Student: The target is a STAS domain-containing protein from Adhaeribacter, possibly just one domain of it.

Target sequence: MEINTYLKQDHYLISISGDIDSDKLIYLNNNLDKCLEVSTPAILIDCNHLTHVCVAGLRSLLRYQKLFQNQNKVIVLFGLQPKLEAVFFETGLDRFISLASSYNQALNLIRRN

Starting minibinder: SEPLRKILRGEATGEEALAEHAALGIPLDDEVINEDSTGLFDLIDRLLNSTDEEERKELKKKQDAIIIVLQAAFNQ

This is the structural model for those sequences.
């Protein structure tokens, strides 16, 4: 699993590649903690290369969603592959976490037009 | 909590659990979020590993009920 980050003017962009397995949770959580520390009003998570998330990883995402909400930050995951997107819908996590099909759609969600 | 226990026993819908929270004066706070999230992810784990159609139907019903309570708590 690899995480790359990019500071933009109005959002912090995080690209996650590979599998979020139980042995990767500390690495994931450390990077999400950094998202809590940045001053941008939005966090965008690029999921185009994310291939799997274990149940503990899904729980971590929900916990951090609540923490971001407490900071009045907008969080959008974009580009989930169809199999993983189906997991979000089956588990009901789409009810808590904003999903977009693309980076441009995610930008439209966080920007005034 | 008693509303969560009723959901897990199959004895309450999410709407009934919310009504019970209100009737008992129990706030939908971080403690409810933490406890109900634990229950939800226990159900999710069982659901994602089940191929028994009847078990999946029961788990999904309970999952949907907990999600209703969690959504209300997140929207406080």
């Amino acid at each position: 699993m690899e995480i790359n980050t990019y500071l933009k003017q109005d959002h912090y962009l995080i690209s996650i590649s590979g599998d979020i397995d139980s042995d990767k949770l500390i690495y994931l959580n450390n990077n999400l903690d950094k998202c809590l520390e940045v001053s941008t009003p939005a966090i965008l998570i690029d999921c185009n290369h994310l291939t799997h998330v274990c149940v503990a990883g899904l729980r971590s995402l929900l916990r951090y969603q609540k923490l971001f909400q407490n900071q009045n930050k907008v969080i959008v995951l974009f580009g989930l592959q169809p199999k993983l997107e189906a997991v979000f819908f089956e588990t009901g996590l789409d009810r808590f976490i904003s999903l977009a099909s693309s980076y441009n759609q995610a930008l439209n969600l966080i920007r005034r037009n | 909590s008693e509303p969560l226990r009723k959901i897990l026993r199959g004895e309450a819908t999410g709407e009934e659990a919310l009504a019970e929270h209100a009737a008992l004066g129990i706030p939908l706070d971080d403690e409810v979020i933490n406890e109900d999230s634990t229950g939800l992810f226990d159900l999710i784990d069982r659901l994602l590993n089940s191929t028994d159609e009847e078990e999946r139907k029961e788990l999904k019903k309970k999952q949907d009920a907990i999600i209703i309570v969690l959504q209300a708590a997140f929207n406080q």

Tutor: All structures and effects on binding here come from prediction, with none measured in a laboratory.

Student: The first candidate is S37→M. In the binder's third helix, S37 only grazes target R59 and L62. Would it bind less well than the starting design?

Tutor: No, it is predicted to bind better, and it becomes the parent, the design we build on. M37 rests against target L62 and R63. Its long, flexible side chain probably covers greasy surface that serine cannot reach.

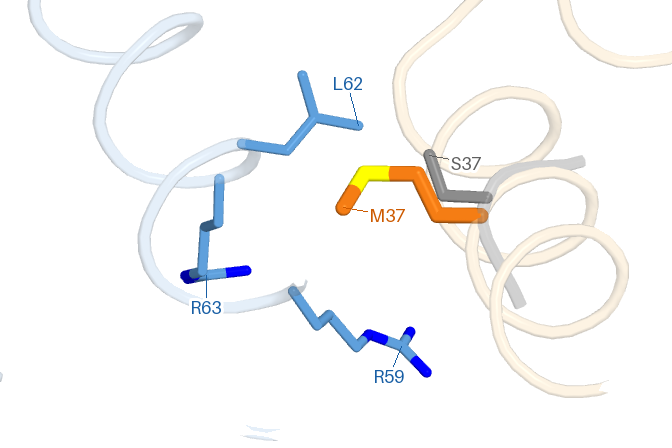
S37→M beside target R59, L62 and R63, with the old side chain gray, the new one orange and target residues blue. In every panel, a dashed line is a polar contact in that particular model; the description keeps to bonds found in a majority of the models.

Student: Binder L40, in the same helix, brushes target L62. Does L40→T reduce binding?

Tutor: No, predicted binding holds, and the parent stays. T40 makes no lasting contact, while other contacts shift around target T91 and L93. The leucine seems to contribute little.

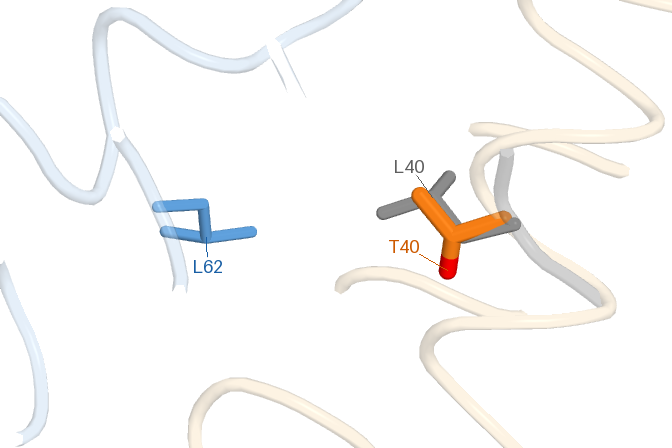
L40→T near target L62.

Student: Binder D45 touches target V55, and F74, in the fourth helix, lies against target L62, K66 and F96. Would D45→E/F74→Y improve on the parent?

Tutor: No, it is a large predicted setback. Both keep their contacts, and Y74 adds a hydrogen bond to the backbone of target L62. Burying a hydroxyl may cost more than that bond repays, but this pair cannot show which change is responsible.

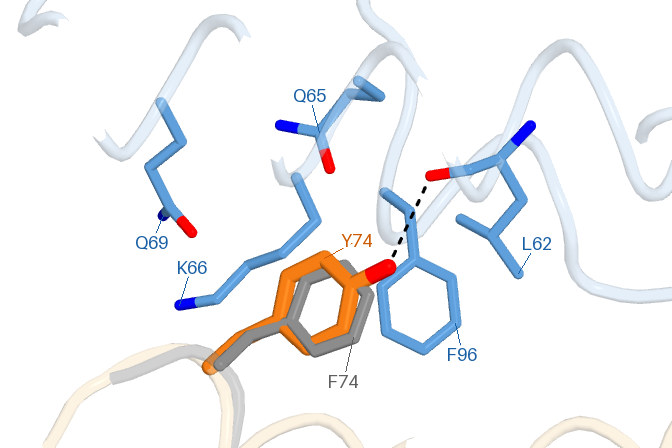
F74→Y among target L62, Q65, K66, Q69 and F96.

Student: Binder M37 rests against target L62 and R63. Would M37→I bind less well than the parent?

Tutor: Yes, far less well in the prediction. I37 touches target R59, L62 and R63, but binder T38 loses its hydrogen bond to R59, and binder L48 and Q63 slip off target T91. Isoleucine branches close to the backbone, which may shift how the helix sits.

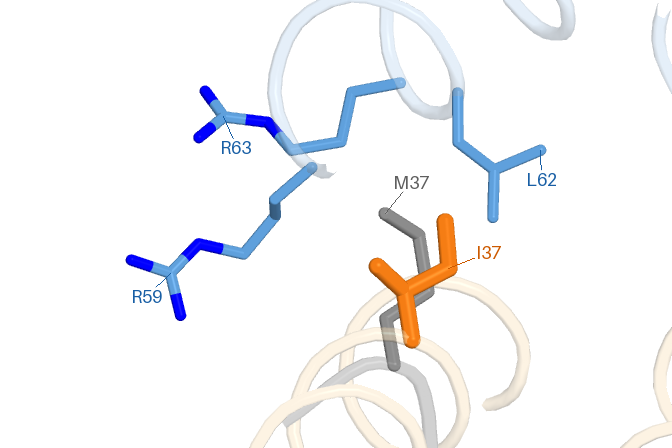
M37→I with target R59, L62 and R63.

Student: Binder S1, in a loop, has no lasting target contact. Binder Q63, in the fourth helix, touches target T91 and hydrogen-bonds to the backbones of E90 and T91. Does S1→N/Q63→M reduce binding?

Tutor: No, it increases predicted binding, and this becomes the parent, with M37 retained. N1 stays clear of the target. M63 gives up the hydrogen bonds but still lies against T91, and binder M37, F41 and K60 gain contacts with target R59, L93 and E90, respectively. Better nonpolar packing around M63 is plausible, though neither change is tried alone.

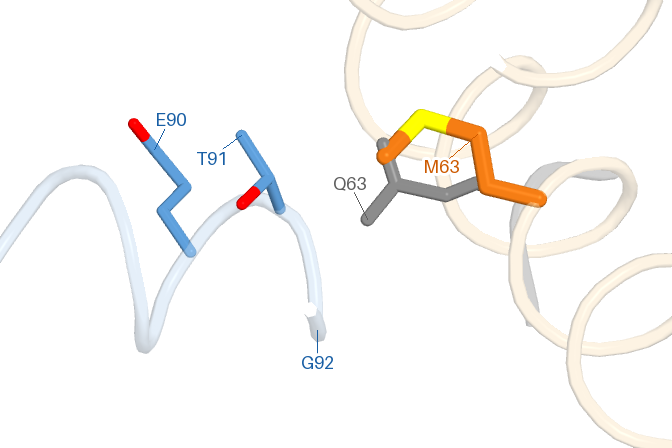
Q63→M beside target E90, T91 and G92.

Student: Binder D64 forms a salt bridge with target R95. Would D64→Y be an improvement?

Tutor: No, the prediction makes it a lateral move, so we keep the parent. Y64 leans against R95, and contact between ring and arginine may make up for the lost charge pair.

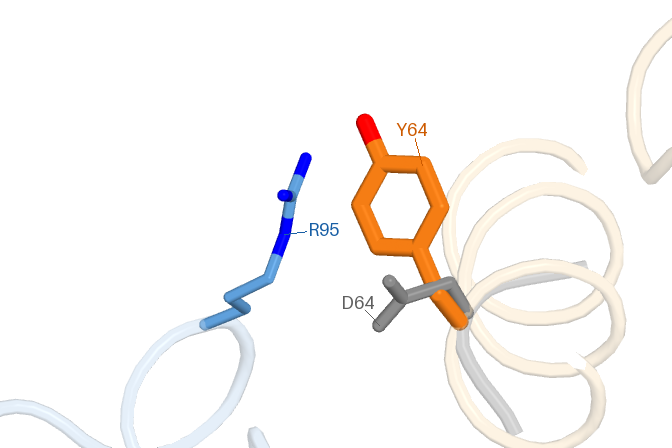
D64→Y next to target R95.

Student: Binder Q71 touches target F96. Would Q71→E bind less well?

Tutor: No, it is expected to bind about as well, and the parent stands. E71 keeps F96 and adds a salt bridge to target R95. Such pairs often gain little when water competes for both charges, which may apply here.

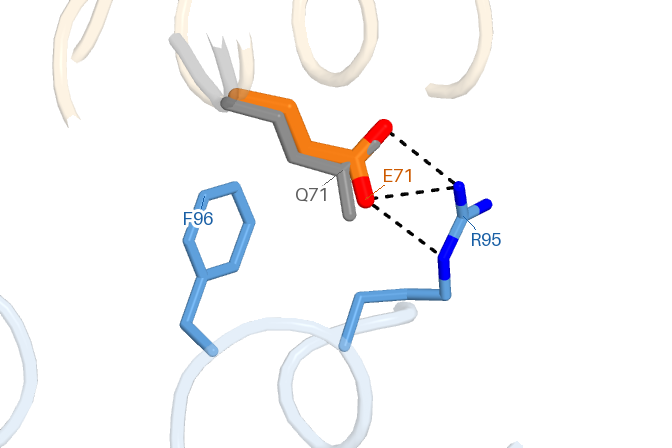
Q71→E with target R95 and F96.

Student: Binder K60 lies along target E90 and forms a salt bridge with it. Does K60→R reduce binding?

Tutor: No, modelled binding holds, and K60 stays. R60 instead hydrogen-bonds to the backbones of target E90 and T91, but brings its positive charge near target R95. The gains and losses may cancel.

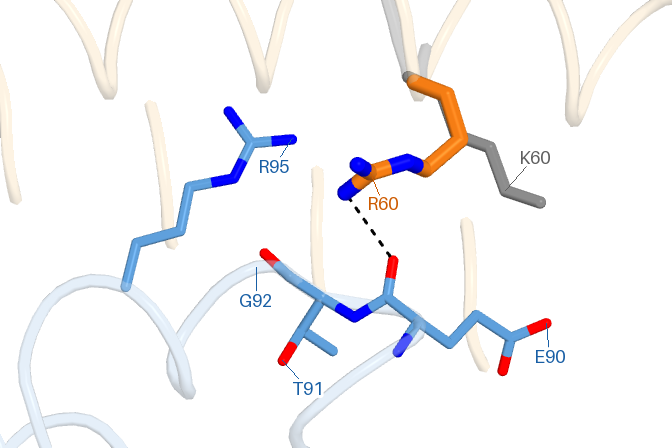
K60→R near target E90, T91, G92 and R95.

Student: Binder D45 sits against target V55. Would D45→Q improve on the parent?

Tutor: No, it is predicted to be a sideways step, so D45 remains. Q45 still touches V55, and binder I44 now reaches it too. The negative charge appears unnecessary, as makes sense opposite a valine.

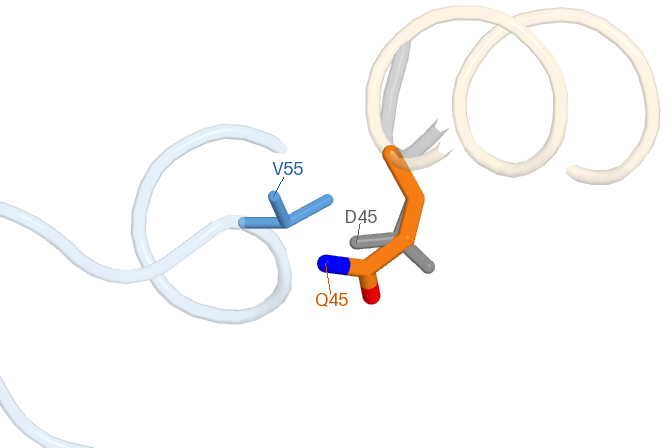
D45→Q beside target V55.

Student: Binder F41, in the third helix, nestles among target V55, L58, R59, L62 and L93. Would F41→W bind less well?

Tutor: Yes, predicted binding is much weaker. W41 keeps V55, L58 and R59 but loses L62 and L93. Binder M37 also leaves target R59 and R63, and binder N34 loses its hydrogen bond to R59. The larger ring probably cannot settle into this hydrophobic pocket and displaces its neighbors.

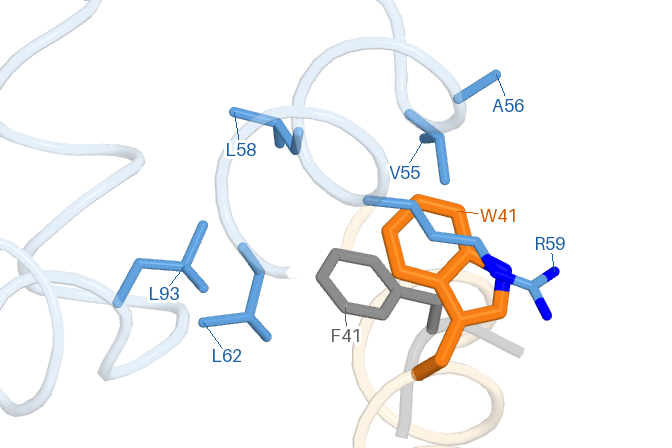
F41→W among target V55, A56, L58, R59, L62 and L93.

Student: Binder E54, in the fourth helix, has no lasting target contact. Does E54→A reduce binding?

Tutor: No, computed binding holds, and the parent is unchanged. A54 is also clear of the target, and alanine suits helices, so there is probably little to disturb.

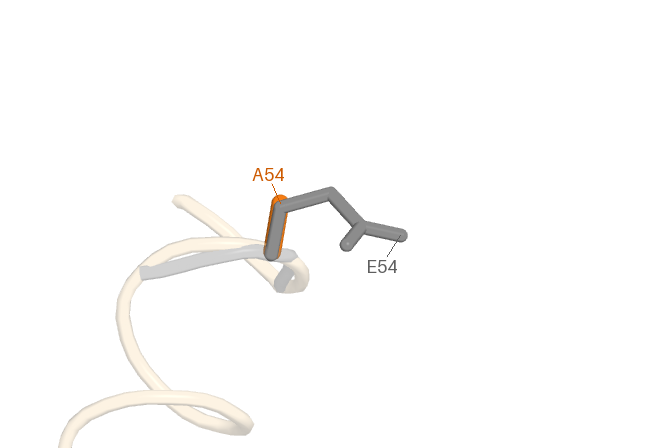
E54→A, with no target residue close enough to draw.

Student: Binder D45 touches target V55, while binder I67 covers target G92, R95 and F96. Would D45→F/I67→L be an improvement?

Tutor: No, it is predicted to come out about level, and we keep the parent. Each new residue has the same partners as the old one. Leucine likely covers much the same surface as isoleucine, and the ring finds nothing beyond V55, although opposing effects could be hidden in the pair.

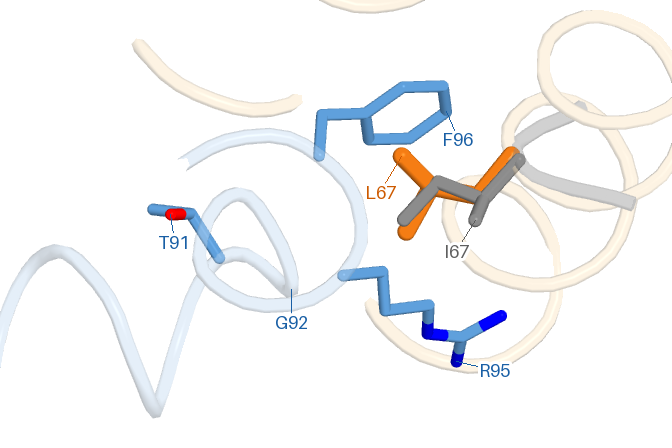
I67→L against target T91, G92, R95 and F96.

Student: Binder F74 lies against target L62, K66 and F96, with a backbone hydrogen bond to target Q69. Would F74→L bind less well?

Tutor: Yes, much less well by prediction. L74 keeps K66 and F96 but loses L62 and the hydrogen bond. Binder M37 and F41 also shed contacts, and a new salt bridge from binder D30 to target K66 does not compensate. With the earlier tyrosine candidate, this suggests a site suited to a plain aromatic ring, though that candidate has a second change.

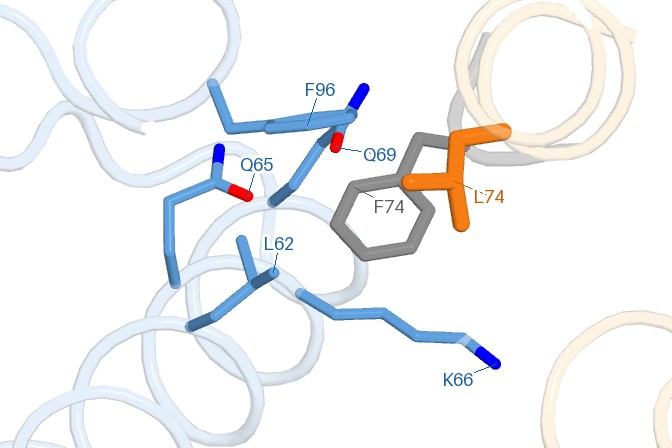
F74→L among target L62, Q65, K66, Q69 and F96.

Student: Binder T38 hydrogen-bonds to target R59, and binder M63 rests against target T91. Does T38→Y/M63→F reduce binding?

Tutor: Yes, it reduces predicted binding sharply. Y38 lies against R59 without the hydrogen bond, and F63 still touches T91. Binder N34 and M37 lose their hold on R59, and binder K60 no longer lies along target E90. Either ring could be too bulky, and we cannot separate their effects.

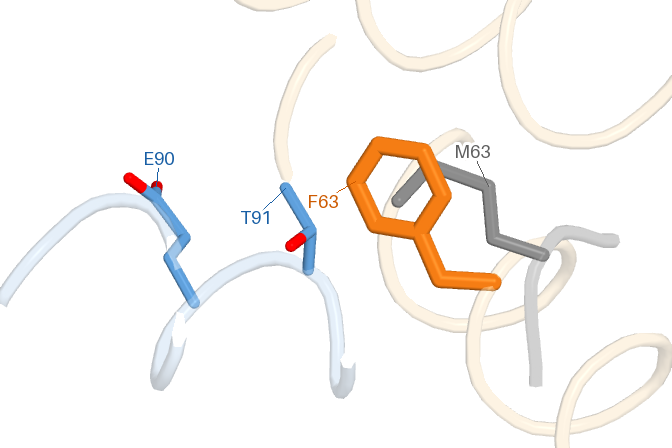
M63→F beside target E90 and T91.

Student: Binder I44, in the third helix, contacts target T91. Would I44→A improve on the parent?

Tutor: No, it is a lateral move in the model, so I44 stays. A44 only skims T91, binder I67 leaves target G92, and binder N75 loses its hydrogen bond to target Q69. These contacts appear dispensable, perhaps in part because binder M63 also covers T91.

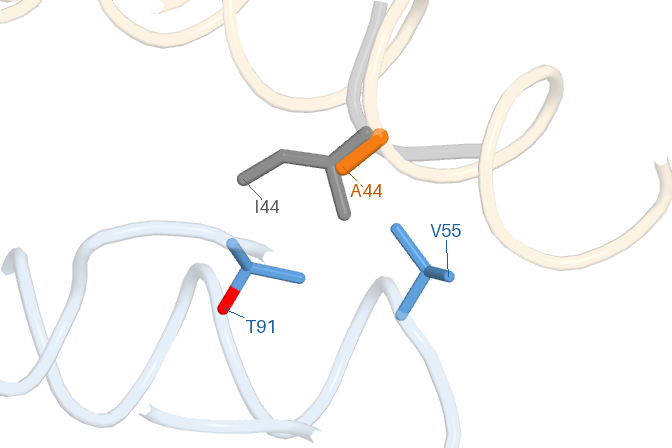
I44→A near target V55 and T91.

Student: In the parent, binder M37 spans target R59, L62 and R63. Would M37→D bind less well?

Tutor: Yes, it is predicted to bind far less well. D37 has no lasting contact, and binder N34 and T38 lose their hydrogen bonds to R59, which pairs with binder D36 instead. Despite the nearby arginines, this spot seems to favor a long, flexible, nonpolar side chain over a short acid.

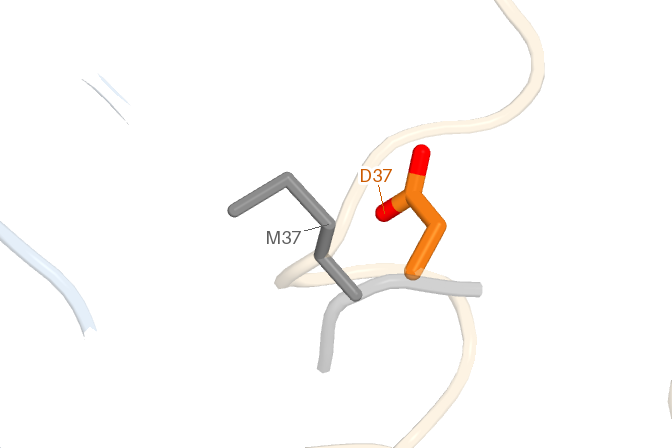
M37→D, with the old binder laid onto the new pose and no target residue close enough to draw.

Student: Binder L70, in the fourth helix, touches target F96. Does L70→W reduce binding?

Tutor: Yes, the predicted drop is large. W70 keeps F96 and reaches target L62, but binder F74 loses L62, binder F41 loses target V55, and the bond from binder N34 to target R59 disappears. Tryptophan probably crowds out residues that already fit well.

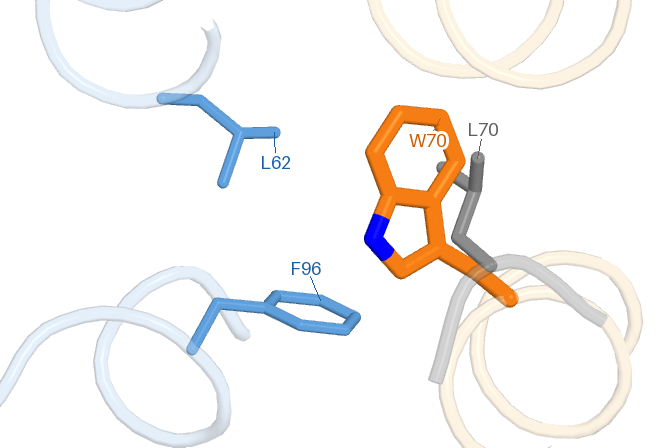
L70→W with target L62 and F96.

Student: Which design comes out best overall?

Tutor: The parent carrying S1→N/S37→M/Q63→M. It is predicted to bind far better than the starting design, and its modelled interface is confident.

Final sequence: NEPLRKILRGEATGEEALAEHAALGIPLDDEVINEDMTGLFDLIDRLLNSTDEEERKELKKKMDAIIIVLQAAFNQ

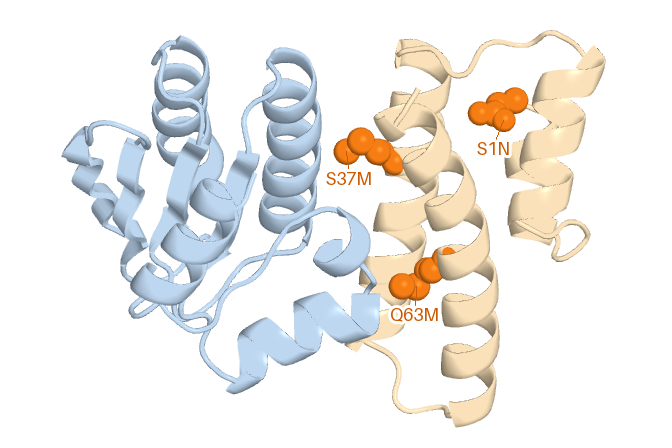
The whole final complex, with the target pale blue, the binder pale orange and side chains that differ from the start as orange spheres.

Student: So what does this target want from a binder?

Tutor: The predictions favor closely fitted nonpolar side chains on the binder's third and fourth helices. Binder F41 fills the pocket of target V55, L58, R59, L62 and L93, while binder F74 lies against target L62, K66 and F96. Phenylalanine is preferred at both. Binder position 37 favors methionine across target R59, L62 and R63, and position 70 favors leucine over tryptophan beside target F96. Methionine at binder position 63, against target T91, belongs to an improved pair.

The hydrogen bonds from binder N34 and T38 to target R59 look worth preserving, since one or both vanish in several of the large predicted setbacks. Binder positions 40, 44, 45, 54, 60, 64 and 71 each tolerate a change with no clear gain, and 67 accepts leucine within a pair.

The predictions argue against tryptophan at binder 41 or 70, leucine at 74, isoleucine or aspartate at 37, and the pairs D45→E/F74→Y and T38→Y/M63→F. They give little reward for an extra salt bridge, and disfavor added bulk that displaces well-seated neighbors.